# Designing a minibinder for an SCP2 sterol-binding domain-containing protein

The target is an SCP2 sterol-binding domain-containing protein from Anaerolinea sp.

Target sequence: MQEPEKNRITQILLQAFQPEKAGAIKAVIQVELSGMNGGNYYLRIENGHLEGGEGRVEKPHLTLVSDMQTLMDILQKKSDPMNAFFQGRLQVKG

Starting binder: SEIVEKYIEKFLEYFRKYGKSFVKDLTLFFKIWDELFGLKGPVDEDDPEAREQERAKRAFKAAMKEALKEEDIDEEELEEILEEAAAAA

Structure prediction before any mutation:
């Protein structure tokens, strides 16, 4: 699930991203995925653009912690991000 | 309701663990997922529980905005804001 899952995550996020609603939003989001196929990833939003990559960033505005299945459920709209947070399947840190 | 009480307790747990900075962090999280990615889960308009969940989420987003207006807030004040927002929804 390594390269295909990462590729699918990037494709889904790029497809869902709405640059016209980004406005002046500038945010760096660290994503920590637990489990066998987990790892550290980031999203960078700036000037109406989204980019993503592997690794850790120094000063993220937000850190999301979940397992891969939870993130995939959210990206596939099988689970609501806010519901995942309340159920403890997703952690949100600053 | 049970959903509302569970959500309030979750916010209070986060507040105890992270302090008031959690309010800012959570507000940003909701903004990104609601506005930039549109990754809202399915809503069955004929399901009363799904409708209650949507009302609760809307109320607590508003509560977070109210909590951000407070320069210094403690757990009791946060609980009051959450309870008032839930009652108004």
């Amino acid at each position: 699930m390594q390269e295909p899952e990462k590729n699918r995550i990037t494709q889904i996020l790029l497809q869902a991203f709405q640059p016209e609603k980004a406005g002046a939003i500038k945010a760096v989001i660290q994503v920590e995925l637990s489990g066998m196929n987990g790892g550290n990833y980031y999203l960078r939003i700036e000037n109406g653009h989204l980019e993503g990559g592997e690794g850790r960033v120094e000063k993220p505005h937000l850190t999301l912690v979940s397992d891969m299945q939870t993130l995939m459920d959210i990206l596939q709209k099988k689970s609501d991000p806010m519901n995942a947070f309340f159920q403890g399947r997703l952690q949100v840190k600053g | 309701s049970e959903i509302v009480e569970k959500y309030i307790e979750k916010f209070l747990e986060y507040f105890r663990k992270y302090g008031k900075s959690f309010v800012k962090d959570l507000t940003l999280f909701f903004k990104i997922w609601d506005e930039l990615f549109g990754l809202k889960g399915p809503v069955d308009e004929d399901d009363p529980e799904a409708r209650e969940q949507e009302r609760a989420k809307r109320a607590f987003k508003a509560a977070m905005k109210e909590a951000l207006k407070e320069e210094d807030i403690d757990e009791e004040e946060l609980e009051e804001i959450l309870e008032e927002a839930a009652a108004a929804a």

However plausible they seem, all structures and binding effects here are computed, not measured.

## L28I+W33Y

Does the L28I+W33Y mutant bind the target more tightly than the starting design, the current lead?

Prediction: No, binding is weaker.

Both changes lie in binder helix 2. Ile28 loses leucine's contact with target Leu62, while Tyr33 keeps target Pro81 but gives up Leu13 and Leu64. Reduced nonpolar packing may explain the drop, though neither change can be blamed individually.

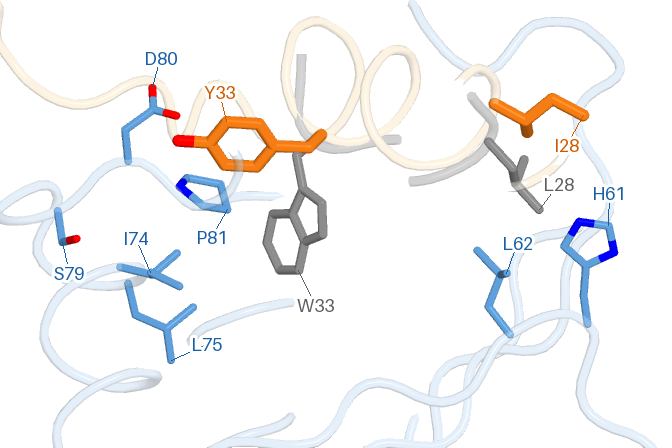
L28I+W33Y near target Leu62 and Pro81, with old side chains gray, new ones orange and target residues blue. Only one of the repeated predictions is pictured each time, with dashes for its possible hydrogen bonds; a bond that most other predictions lack is treated as absent in the text.

## Y14E

Does Y14E leave binding better or worse than in the current lead?

Prediction: Neither; binding looks about equal.

Tyr14, in binder helix 1, rests against target Phe85, which glutamate only grazes. That aromatic contact seems dispensable, and the lead stays.

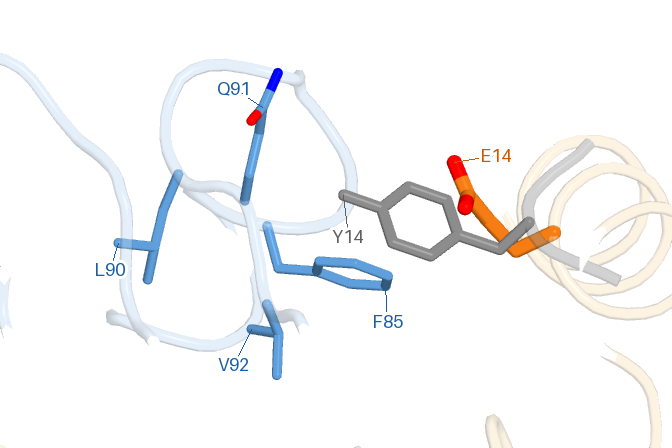
Y14E beside target Phe85.

## E35P

Where does E35P stand relative to the current lead?

Prediction: Far behind it.

The backbone of Glu35, in binder helix 2, hydrogen-bonds to target Gln18. The mutant has no reliable modelled pose. Proline lacks an amide hydrogen and may distort this stretch of helix.

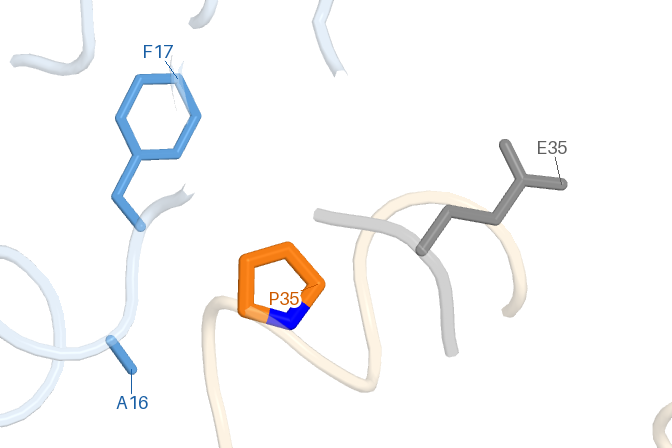
E35P laid onto the earlier design's pose, near target Ala16 and Phe17.

## L36I+F37L

Does L36I+F37L damage binding?

Prediction: It doesn't; binding improves, and this mutant becomes the current lead.

At the end of binder helix 2, Ile36 keeps target Phe17 and Ala22, loses Lys21, Ile25 and Ile45, and adds to the backbone hydrogen bonding with Gln18. Leu37 keeps target Leu13 and Phe17 but releases Ala16 and Leu50. Binder Trp33 now also reaches target Leu43 and Ile74. The pair may let the helix settle more snugly, but their contributions cannot be separated.

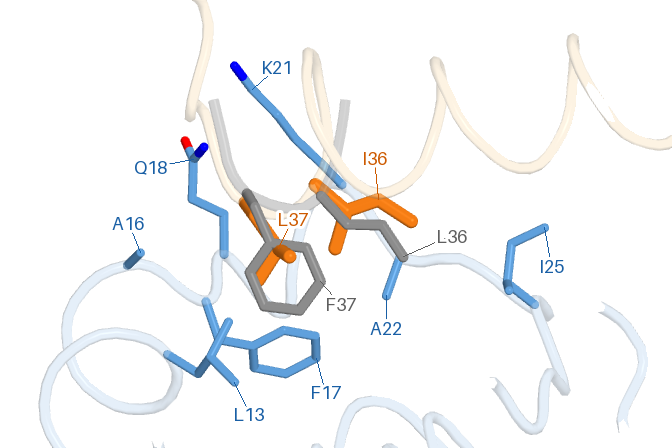
L36I+F37L among target Leu13, Phe17, Gln18 and Ala22.

## F60H

Can I order F60H without worrying about losing binding?

Prediction: No, binding likely drops sharply.

Phe60, in binder helix 3, packs against target Phe86. Histidine keeps that contact, adds target Met82 and Asn83, and hydrogen-bonds to Asn83. The cost of burying a polar ring may outweigh these additions.

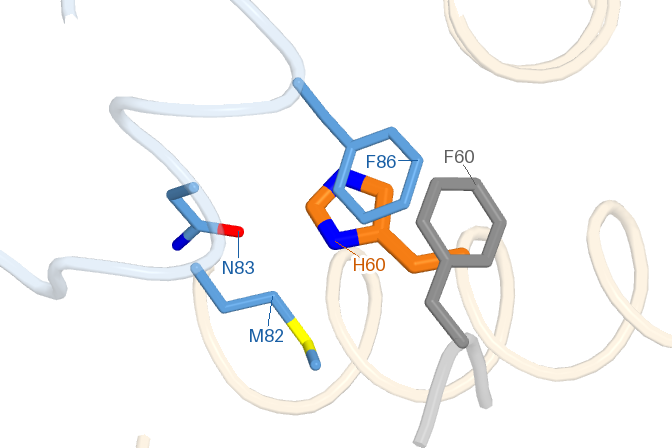
F60H near target Met82, Asn83 and Phe86, with the old binder laid onto the new pose.

## L37N

Is it correct that L37N outperforms the current lead?

Prediction: Incorrect; it underperforms badly.

Binder Leu37 sits against target Leu13 and Phe17. With asparagine, no dependable pose emerges. An amide of similar size probably cannot replace a hydrocarbon in such oily surroundings.

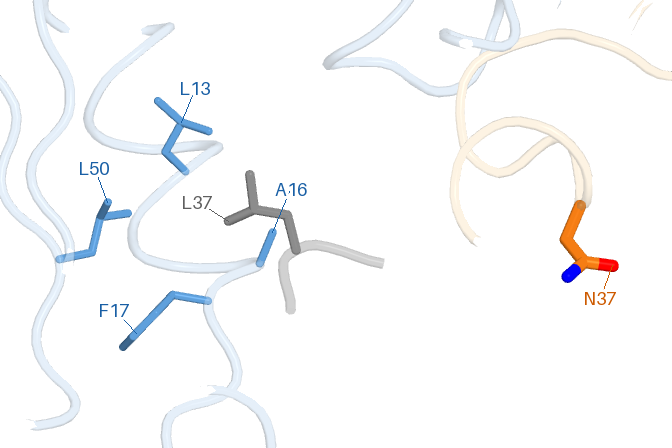
L37N laid onto the earlier design's pose, near target Leu13 and Phe17.

## L37Y

Does L37Y bind more tightly than the current lead?

Prediction: No, binding is much weaker.

Binder Tyr37 trades target Leu13 and Phe17 for Ala16 and Leu43. Binder Ile32, Trp33 and Glu35 also lose their respective contacts with target Ile45, Leu43 and Gln18. The long, hydroxyl-tipped ring appears to unsettle its neighbours.

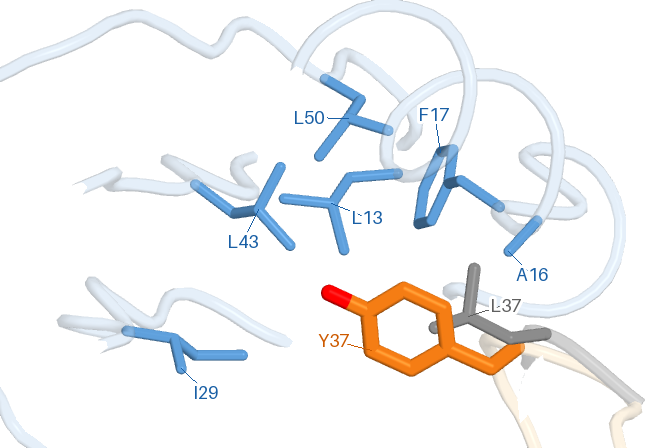
L37Y among target Leu13, Ala16, Phe17 and Leu43.

## K10F

Compared with the current lead, does the K10F mutant hold the target more firmly or less?

Prediction: Neither; binding looks about equal, so the lead stays.

In binder helix 1, phenylalanine lies against target Phe85 and Phe86 just as Lys10 does. Lysine's hydrocarbon stem may already supply the useful packing.

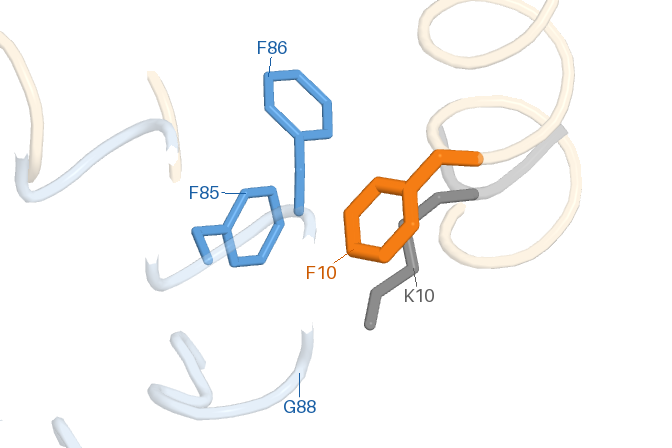
K10F beside target Phe85 and Phe86.

## I32L+G41K

Where does I32L+G41K stand against the current lead?

Prediction: Probably behind it.

In binder helix 2, Leu32 only brushes target Ile29 and Ile45, where isoleucine packs. In the following loop, Lys41 lies along target Lys78, Ser79 and Asp80, without glycine's backbone hydrogen bond to Asp80. Binder Trp33, Leu39 and Pro42 also lose contacts. Either change could be responsible.

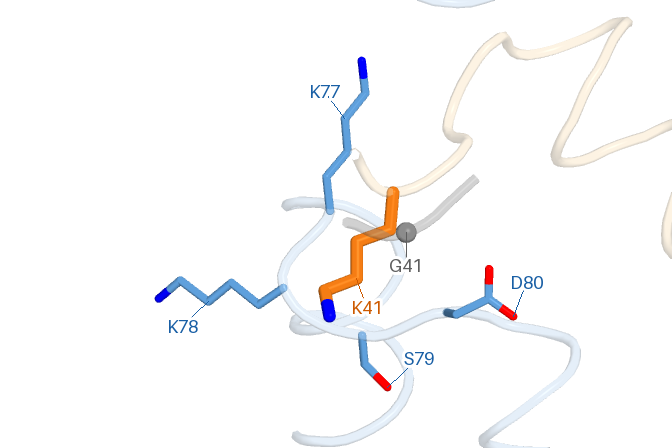
G41K beside target Lys78, Ser79 and Asp80.

## F60M

Does F60M harm binding?

Prediction: It doesn't; binding improves greatly, making this the current lead.

Binder Met60 meets target Phe86, as phenylalanine does. The gains lie elsewhere: binder Tyr7 packs against target Asn83 and hydrogen-bonds to Gln87, and binder Trp33 reaches target Leu13. Flexible yet nonpolar, methionine may let the surfaces fit more closely.

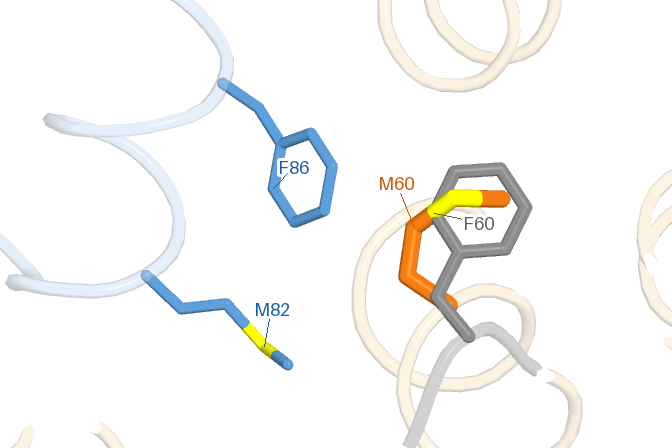
F60M near target Met82 and Phe86.

## K10R

Can I order K10R without fear of losing binding?

Prediction: Yes, binding should hold steady, and the lead is unchanged.

Binder Arg10 keeps lysine's packing on target Phe85 and Phe86 and adds hydrogen bonds to the backbone of Phe85 and Leu90. These may merely replace bonds to water.

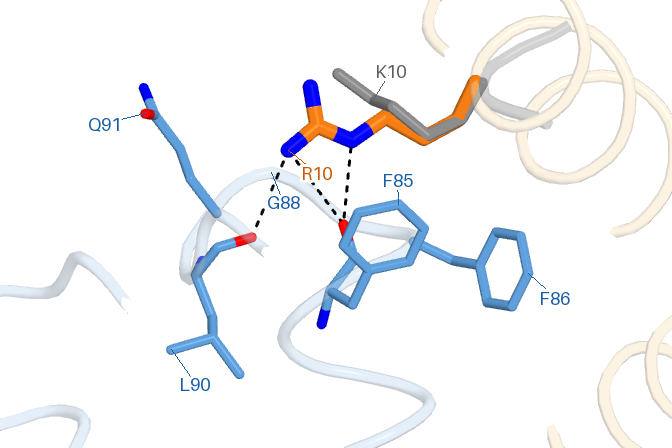
K10R near target Phe85, Phe86 and Leu90.

## G41F

Is it fair to say that G41F outperforms the current lead?

Prediction: No; it falls far short.

Binder Phe41 spreads over the target loop from Lys77 to Asp80, but glycine's backbone hydrogen bond to Asp80 disappears, as it does with lysine. Binder Trp33 also loses target Leu13 and Leu64. A bulky side chain here may push the binder out of position.

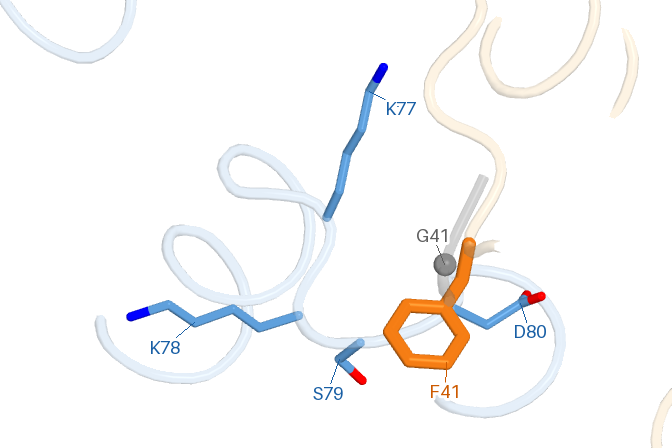
G41F against target Lys77, Lys78, Ser79 and Asp80.

## L26V+L39V

Does L26V+L39V bind more tightly than the current lead?

Prediction: No, binding is far weaker.

In binder helix 2, Val26 keeps target Phe85 and adds Val92. In the loop, Val39 exchanges target Leu75 and Lys77 for Ile74. Binder Lys10 loses target Phe85, and binder Ile36 loses a hydrogen bond to target Gln18. Valine's shorter reach or lower helix propensity could matter, but neither change is tested alone.

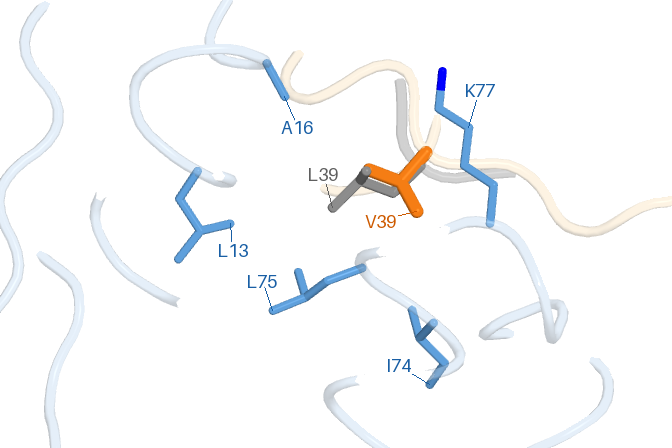
L39V near target Ile74, Leu75 and Lys77.

## W33F

Does W33F leave binding better or worse than in the current lead?

Prediction: Better, and it takes over as the current lead.

Binder Trp33 touches target Leu13, Leu64, Leu71, Ile74, Leu75 and Pro81; phenylalanine retains only Leu64 and Pro81. The contacts do not explain the gain. A compact ring with neither tryptophan's NH nor tyrosine's hydroxyl may suit this nonpolar hollow.

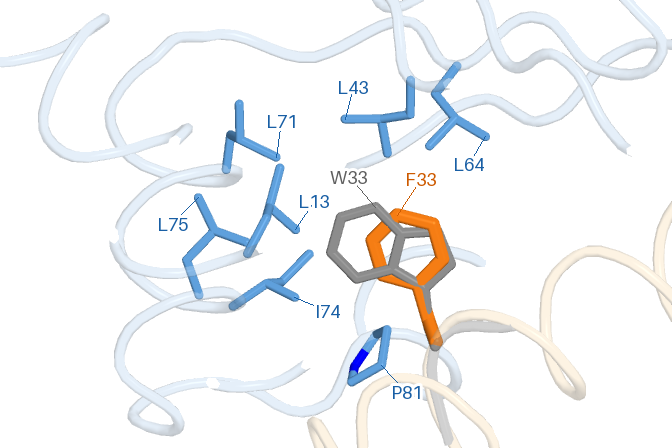
W33F near target Leu13, Leu64, Ile74 and Pro81.

## M60K

Where does M60K stand relative to the current lead?

Prediction: Far behind it.

Binder Lys60 still meets target Phe86, but binder Lys10 and Tyr18 lose target Phe85 and Lys93, respectively, while binder Leu26 gains target Val92. Lysine is flexible like methionine, so its charge is the likelier problem, consistent with histidine's poor showing.

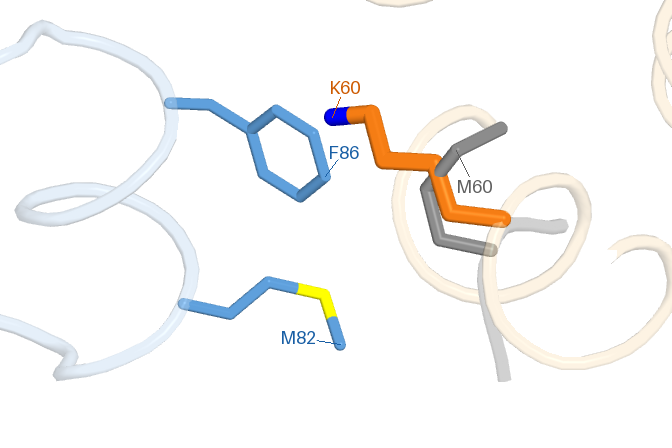
M60K near target Met82 and Phe86.

## L37W

Does L37W damage binding?

Prediction: It does; binding suffers severely.

Binder Trp37 keeps target Leu13 and Phe17, adds Ala16, Ile45 and Leu50, and hydrogen-bonds to the Leu13 backbone. Binder Tyr18 loses target Lys93. Despite the wider contact, the indole may be too large to fit without strain.

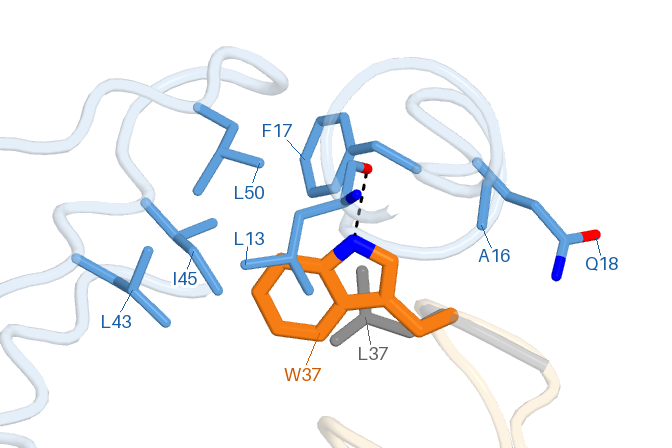
L37W among target Leu13, Ala16, Phe17, Ile45 and Leu50.

## What this target wants

The best design carries W33F+L36I+F37L+F60M. It is predicted to bind far better than the start, with a confidently modelled interface.

Final binder: SEIVEKYIEKFLEYFRKYGKSFVKDLTLFFKIFDEILGLKGPVDEDDPEAREQERAKRAMKAAMKEALKEEDIDEEELEEILEEAAAAA

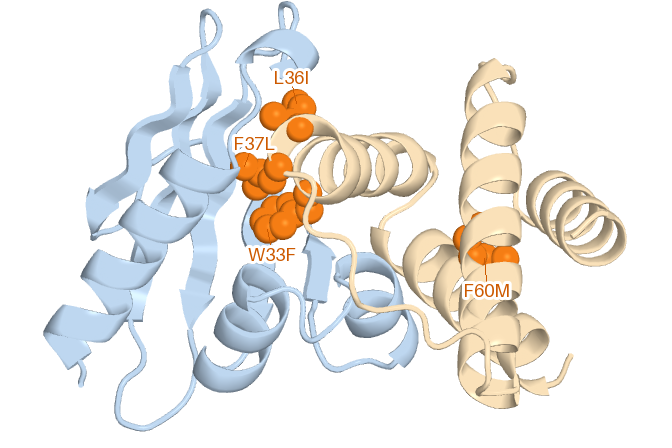
The final complex, with the target pale blue, the binder pale orange and side chains that differ from the start as orange spheres.

The predictions favor a nonpolar face on binder helix 2. Phe29 and Phe33 cover target Leu64 and Pro81, Ile32 meets target Ile29 and Ile45, and Ile36 and Leu37 cover target Phe17. Binder position 33 prefers phenylalanine to tryptophan. Position 37 suits a medium-sized hydrophobic residue, with asparagine, tyrosine and tryptophan all far behind leucine.

Target Phe86 anchors another patch, met by binder Tyr7, Phe11 and Met60. Position 60 favors a flexible, nonpolar side chain over phenylalanine, and disfavors histidine and lysine. Nearby positions 10 and 14 tolerate the changes tried.

The predictions also favor preserving the backbone hydrogen bonds from binder positions 35 and 36 to target Gln18, and from Gly41 to target Asp80. Avoid proline at 35, bulk at 41 and valines at both 26 and 39. Throughout, fit and polarity appear to matter more than how many residues a side chain touches.